# Mutating a nanobody against ComEA

The target is the bacterial competence protein ComEA.

Target sequence: MSAFYRISLGIPLSLSEESREGLMAVPGIGPRLADNIIEERNRRGGLMTVKDLEHVKGVGPNFLRDIRPYFGE

Starting nanobody, numbered sequentially along the chain: QVQLAETGGGLVQPGGARTLSCAASESISSIHVMGWYRQAPGKPRELVAEITSSDSTKYGDSLKGRFTISRDNAANTVNLQMNNLAPEDTALYYCNARQYYGDEAYDYWGQGTQVTVSS

Predicted starting complex, target first:
């Protein structure tokens, strides 16, 4: 089931499991940010929560608030 | 705007321990990310550790397990506990704060504190 379809149904995405393309389904997450998120996830051994996105440059408080509803955390 | 002051540097024996402290001019609870970087002569500056306002931590790739970052809200400092120090840890250690005003990120730096591990 694609991330676009899951979002349309209100099904949360998983930061720890979502693909690059799935992350990009979230409004405001482009290719570079998706790559940076995956890099941070890999650094953490594959386990990542939404608060860990604060380490990613460009993810400020406003952006984090806007994207948080797309994830089940 | 955010002013940072590092303390705790100095000469340390190999295998020794040391705590660096970074005092901030604003409440550390309102600063998005604070951390420590280091730079040895002739090398690029590298991340040592950072901690977010939500207490999420991140460490440099080569430092796992020896260094711990924490916040002390009562003292309004961000602290770096360094254990089992080796000569390769000799560097100028800088405190950094990344703060957002709206969507724009701003980085602030201290003047640095020298840690020297005798060979």
């Amino acid at each position: 089931m694609s991330a676009f379809y899951r979002i349309s149904l209100g099904i949360p995405l998983s930061l720890s499991e979502e693909s690059r393309e799935g992350l990009m389904a979230v409004p405001g997450i482009g290719p570079r940010l998706a790559d940076n998120i995956i890099e941070e996830r890999n650094r953490r051994g594959g386990l990542m929560t939404v608060k860990d996105l604060e380490h990613v440059k460009g993810v400020g408080p406003n952006f984090l608030r806007d994207i948080r509803p797309y994830f089940g955390e | 705007q955010v002013q940072l002051a590092e303390t705790g540097g100095g000469l340390v024996q190999p295998g020794g321990a040391r705590t660096l402290s970074c005092a901030a001019s604003e409440s550390i609870s309102s600063i998005h990310v604070m951390g420590w970087y280091r730079q040895a002569p002739g090398k690029p500056r590298e991340l040592v550790a950072e901690i977010t306002s939500s207490d999420s931590t991140k460490y440099g790739d080569s430092l796992k397990g020896r260094f711990t970052i924490s916040r002390d809200n009562a003292a309004n400092t961000v602290n770096l506990q360094m254990n089992n120090l080796a000569p390769e840890d000799t560097a100028l250690y800088y405190c950094n704060a990344r703060q957002y005003y709206g969507d724009e990120a701003y980085d602030y730096w201290g003047q640095g504190t020298q840690v020297t591990v005798s060979s």

All structures and binding effects described here are computed estimates that experiments would have to confirm.

## Step 1: His32→Asn + Lys58→Tyr + Glu104→Asp

In silico, this triple mutant's affinity improves over the starting design. In CDR2, Lys58 forms a salt bridge with target Glu40 but sits near the like charge of Arg43. Tyr58 instead lies against target Arg43 and Arg44 and hydrogen bonds to the Arg43 backbone, while binder Glu50 gains a salt bridge to that arginine.

In CDR1, Asn32 gives up most of the histidine's contact, including a bond to the target Val59 backbone, and in CDR3, Asp104 just grazes target Lys57. Relief of repulsion at position 58 is a plausible benefit, though no mutation is isolated. This variant becomes the parent, the design on which further mutations are made.

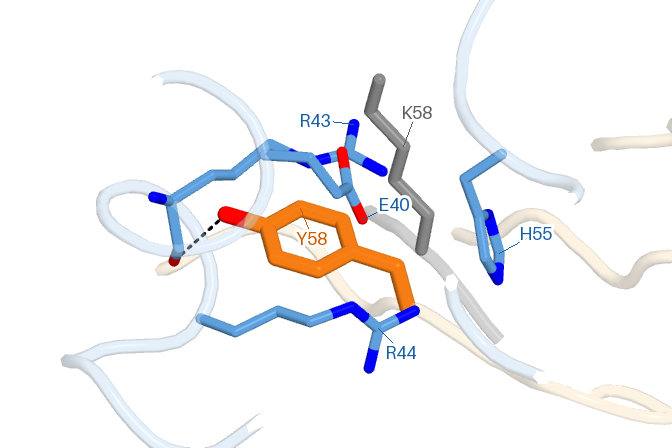
Lys58→Tyr, with the old side chain in gray, the new one in orange, and target Glu40, Arg43, Arg44 and His55 in blue. Here and below, any dashes link polar atoms that lie close in one sampled model; the text goes by what most predictions agree on, which may be fewer bonds.

## Step 2: Asp103→Ser + Asp104→Gln + Ala105→Phe

Predicted binding for this variant shows a large loss relative to the parent. In the parent's CDR3, Asp103 forms a salt bridge with target Arg32, while Ala105 rests on target Lys57 and Asp104 brushes it. None of the replacements keeps a steady contact, suggesting that this stretch disengages. The parent stays.

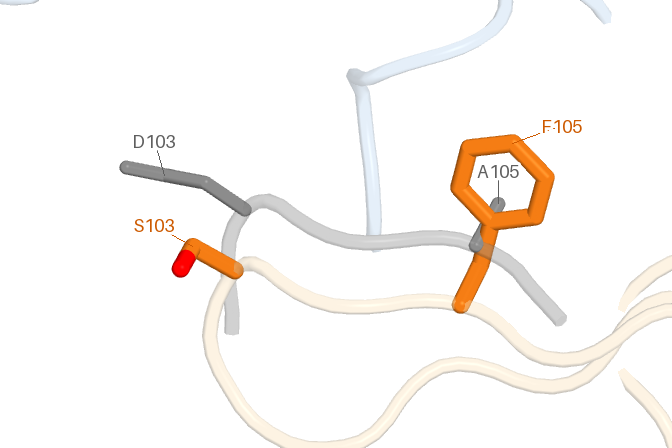
Ala105→Phe and Asp103→Ser, with the parent superimposed on the new pose.

## Step 3: Ser56→Gln

With Ser56→Gln, the binder is predicted to hold the target far less firmly. Ser56 in CDR2 sits against target Lys51 and hydrogen bonds to Asp52 and His55, with its backbone also bonding to His55. The glutamine variant cannot be placed reliably, perhaps because its longer side chain overshoots these close partners.

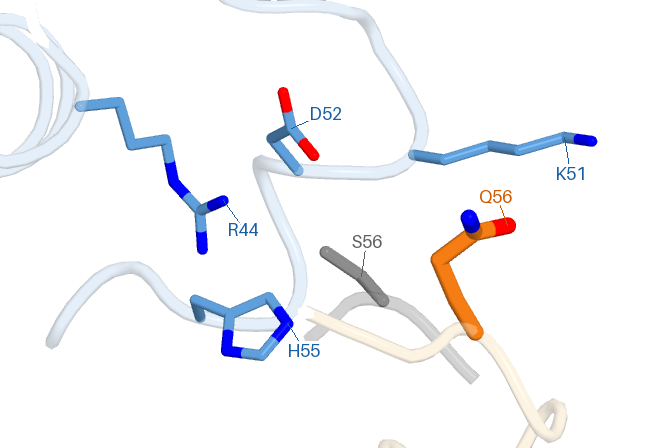
Ser56→Gln beside target Arg44, Lys51, Asp52 and His55.

## Step 4: Ser56→Asp

The Ser56→Asp variant's computed affinity falls far below the parent's. No dependable binding mode emerges, but aspartate would replace a hydrogen bond donor with a negative charge beside target Asp52, probably a poor exchange.

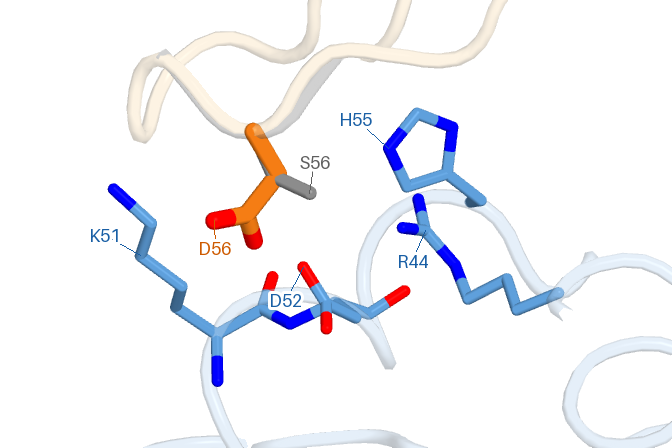
Ser56→Asp laid onto the parent's pose, with target Arg44, Lys51, Asp52 and His55.

## Step 5: Ser56→Gly + Asp104→Tyr + Ala105→Val

For this combination, modelled binding shows a large loss. Glycine removes the serine hydroxyl, and the other mutations add bulk where CDR3 meets target Lys57. The complex is too uncertain to say which matters more.

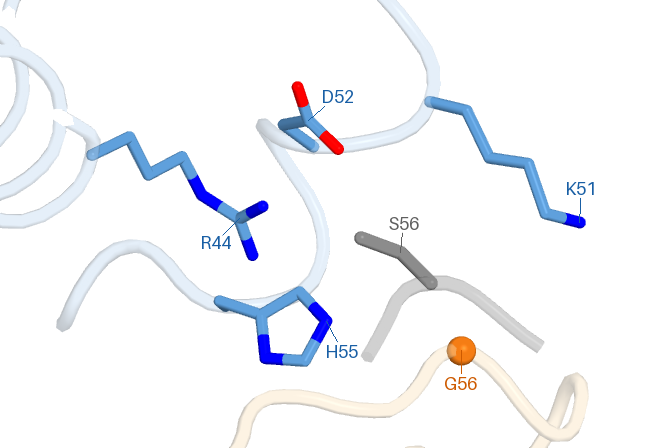
Ser56→Gly near target Arg44, Lys51, Asp52 and His55.

## Step 6: Ser56→Val

With Ser56→Val, the expected grip on the target is much weaker, and again there is no trustworthy pose. Valine is compact but lacks a hydroxyl for target Asp52 and His55, so modest size alone seems insufficient. Ser56 stays.

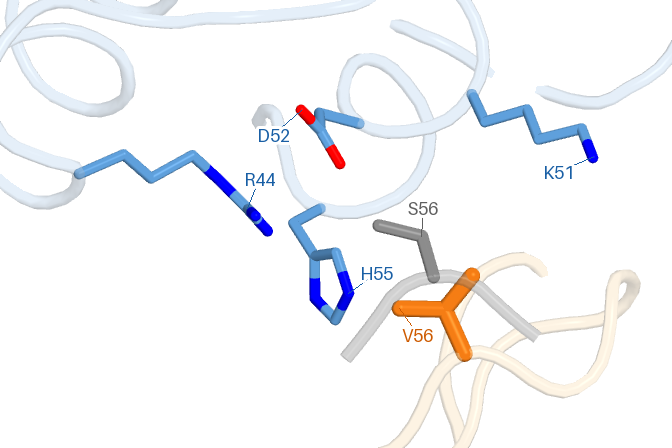
Ser56→Val with target Arg44, Lys51, Asp52 and His55.

## Step 7: Tyr58→Gln

In silico, the Tyr58→Gln variant's affinity declines sharply. Its contacts cannot be read with confidence. Glutamine can hydrogen bond, but presumably cannot replace the flat ring that tyrosine lays against target Arg43 and Arg44.

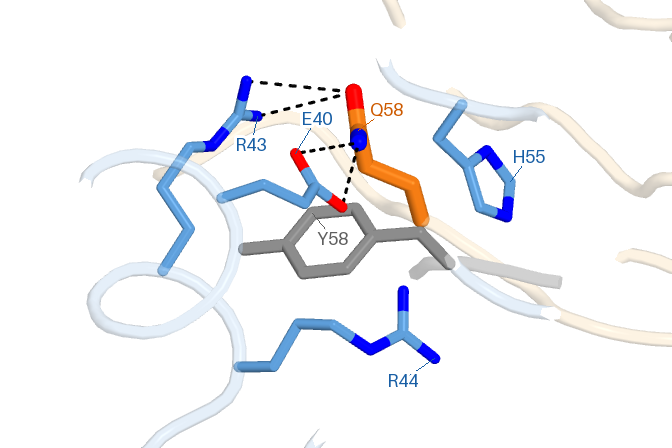
Tyr58→Gln among target Glu40, Arg43, Arg44 and His55.

## Step 8: Asp55→Ser

Predicted binding for Asp55→Ser comes out roughly level with the parent. This CDR2 aspartate only skims target Lys51, and serine makes no lasting contact, so little appears to be at stake. The parent keeps Asp55.

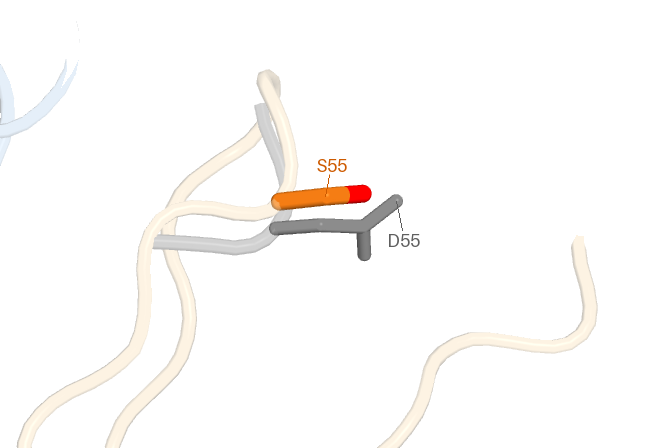
Asp55→Ser, with no target residue close enough to draw.

## Step 9: Asp103→Gln

With Asp103→Gln, the binder is predicted to hold the target more firmly. The salt bridge to target Arg32 goes, but Gln103 lies along that arginine, bonds to it through its own main chain, and hydrogen bonds to the backbone of target Leu33. Binder Thr52 also gains a bond to target Glu54. A closer fit to this helix apparently outweighs the lost charge pair, and the variant becomes the parent.

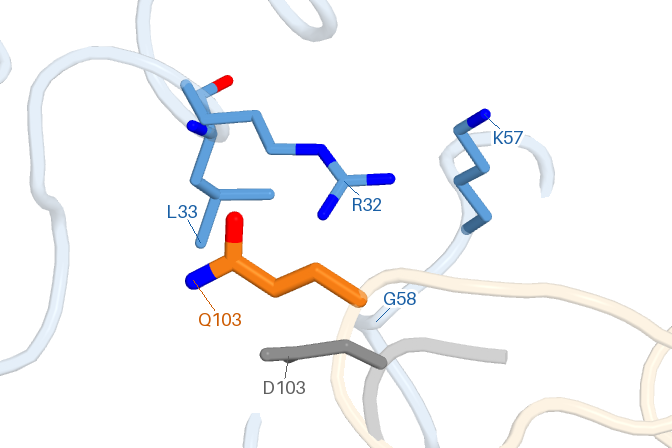
Asp103→Gln with target Arg32, Leu33, Lys57 and Gly58.

## Step 10: Tyr58→Met

The Tyr58→Met variant's computed affinity drops far below the new parent's. Methionine still leans on target Arg43 and Arg44 but loses the bond to the Arg43 backbone. Binder Gln103 also loses its bond to target Leu33.

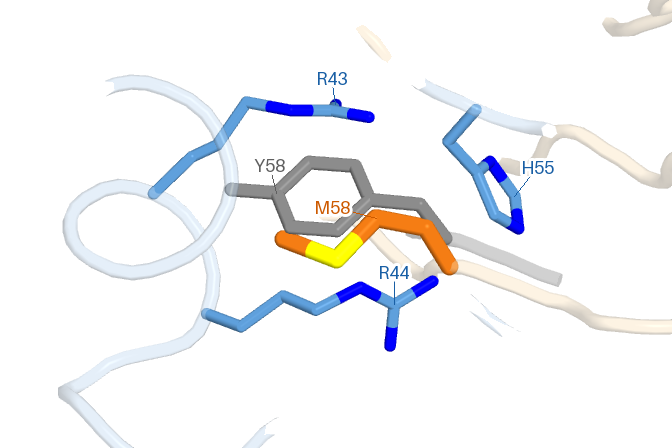
Tyr58→Met beside target Arg43, Arg44 and His55.

## Step 11: Tyr58→Leu

For Tyr58→Leu, the result is a large loss in predicted binding. Leucine likewise touches both arginines without the hydrogen bond, and like charges now approach each other: binder Glu50 with target Glu40, and binder Arg98 with target Arg43. Taken with glutamine and methionine, this suggests that the site favors a ring and a hydroxyl together. Tyr58 stays.

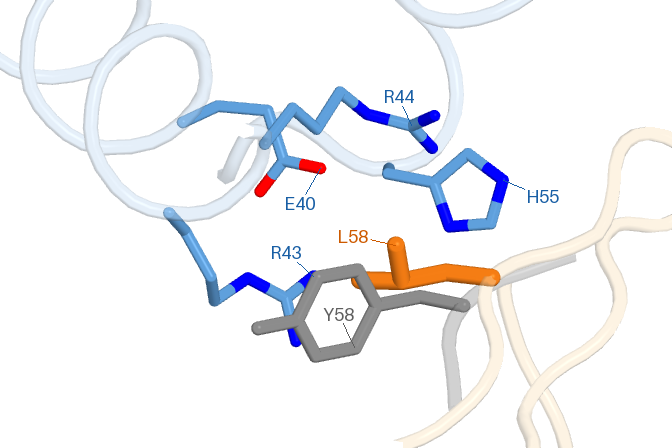
Tyr58→Leu with target Glu40, Arg43, Arg44 and His55.

## Step 12: Thr52→Leu + Ser53→Arg + Tyr100→Phe

With these mutations, the modelled binder holds the target far less firmly. In the parent, Thr52 hydrogen bonds to target Glu54, and Ser53 lightly touches target Glu54 and Pro61. Tyr100 in CDR3 lies along the target's Val56 to Val59 loop and bonds to the backbone of Glu54, His55 and Val56. The variant has no reliable placement, so either the missing hydroxyls or the added bulk and charge could be responsible.

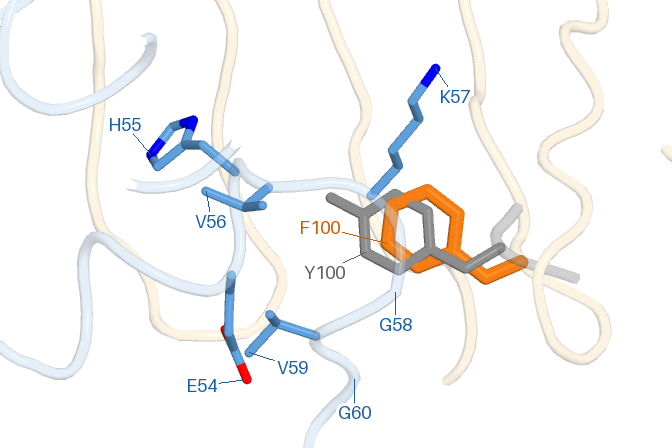
Tyr100→Phe laid onto the parent's pose, with target residues Glu54 through Gly60.

## Step 13: Ser53→Trp + Ser54→Tyr + Gly102→Thr

In silico, this variant's affinity declines steeply. Trp53 spreads over target Glu54, Gly60, Pro61 and Leu64, but Tyr54 trades serine's bonds to target Glu54 for a main-chain bond to Lys51. Thr102, like the glycine, hardly reaches target Gly58. Binder Ser56, Thr57 and Tyr100 lose bonds to target Asp52, Arg44 and Glu54, respectively, so the added bulk seems to disturb the polar network.

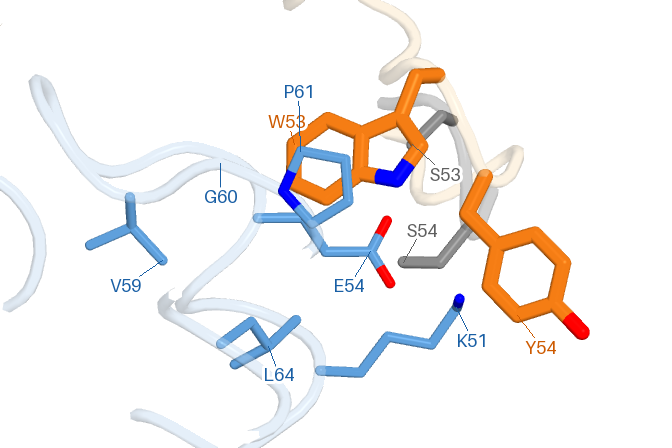
Ser53→Trp and Ser54→Tyr with target Lys51, Glu54, Val59, Gly60, Pro61 and Leu64.

## Step 14: Ser56→His

Computed binding for Ser56→His shows a large loss against the parent. Histidine makes only glancing contact with target Lys51, Glu54 and His55. Serine's hydrogen bonds vanish, as do main-chain bonds from binder Ser54 and Thr57, as though the ring props CDR2 away from the surface.

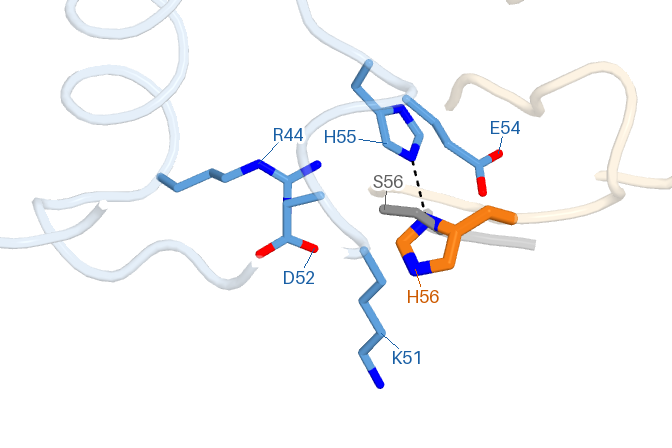
Ser56→His near target Arg44, Lys51, Asp52, Glu54 and His55.

## Step 15: Thr52→Ser + Tyr58→Val + Gln103→Asp

With this set, the binder is expected to hold the target much less firmly. Ser52 keeps the bond to target Glu54 but loses contact with His55. Val58 touches target Arg44 and His55 without bonding to Arg43, and Asp103 leaves target Arg32 for faint contact with Asn62 and Phe63. The whole pose shifts, making the loss hard to apportion, and the parent is retained.

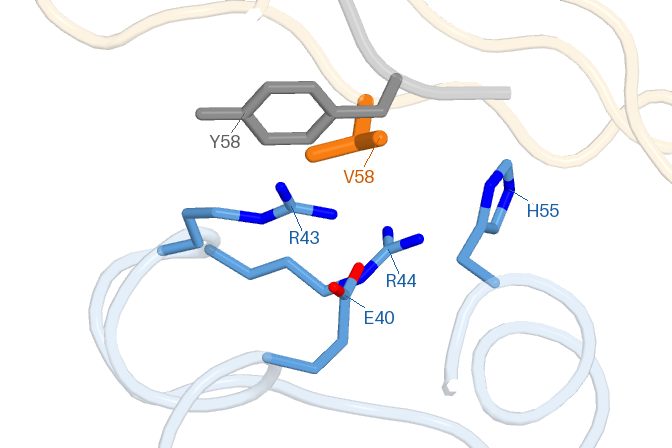
Tyr58→Val with target Glu40, Arg43, Arg44 and His55.

## Step 16: Ser53→Leu

In silico, the Ser53→Leu variant's affinity improves over the parent. Where serine only brushes target Glu54 and Pro61, leucine settles against the proline ring. This nonpolar contact probably outweighs the bond lost between binder Tyr100 and the target Val56 backbone. The mutation is kept.

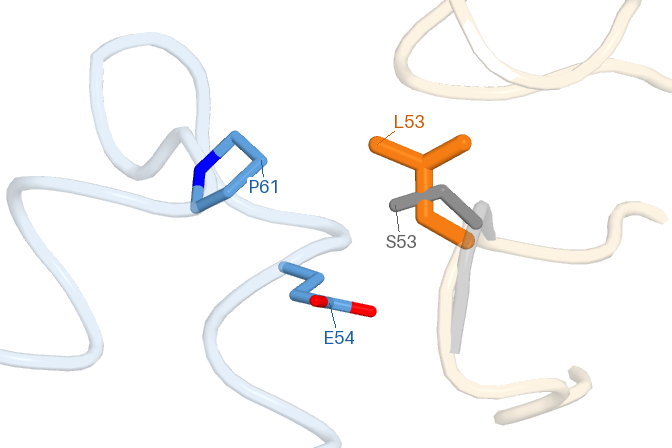
Ser53→Leu beside target Glu54 and Pro61.

## His32→Asn + Ser53→Leu + Lys58→Tyr + Asp103→Gln + Glu104→Asp

The best design carries these mutations and is predicted to bind far better than the starting nanobody, with a confidently modelled interface.

Final sequence: QVQLAETGGGLVQPGGARTLSCAASESISSINVMGWYRQAPGKPRELVAEITLSDSTYYGDSLKGRFTISRDNAANTVNLQMNNLAPEDTALYYCNARQYYGQDAYDYWGQGTQVTVSS

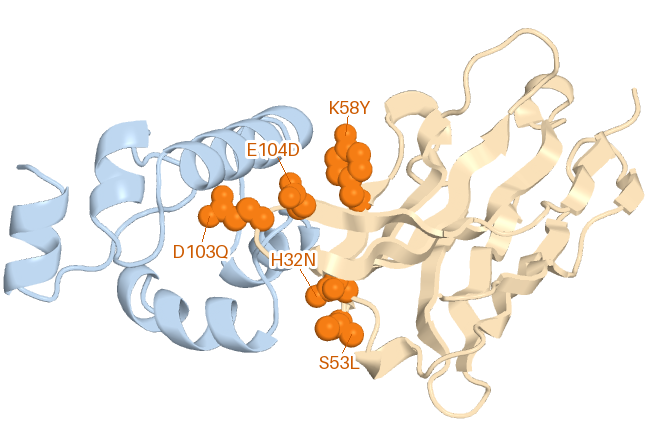
The final complex, with the target in pale blue, the binder in pale orange and the mutated side chains as orange spheres.

## What ComEA wants from a binder

The predictions favor a CDR2 that brings small hydroxyl side chains, Thr52, Ser54 and especially Ser56, up to the target's Lys51 to His55 helix. Around them, they favor Tyr58 against target Arg43 and Arg44, acidic Glu50 paired with target Arg43, and nonpolar Leu53 on target Pro61. Binder position 55 appears to matter little.

In CDR3, the favored design lays Tyr100 along the target loop, sets neutral, polar Gln103 and a salt-bridging Asp104 at target Arg32, and rests small Ala105 on target Lys57. Of these, only Gln103 is tested by itself.

The models argue against replacing binder Ser56, giving position 58 an aliphatic or amide side chain, or introducing bulky residues together in CDR2. Added contact seems to help when the surrounding hydrogen bonds largely survive.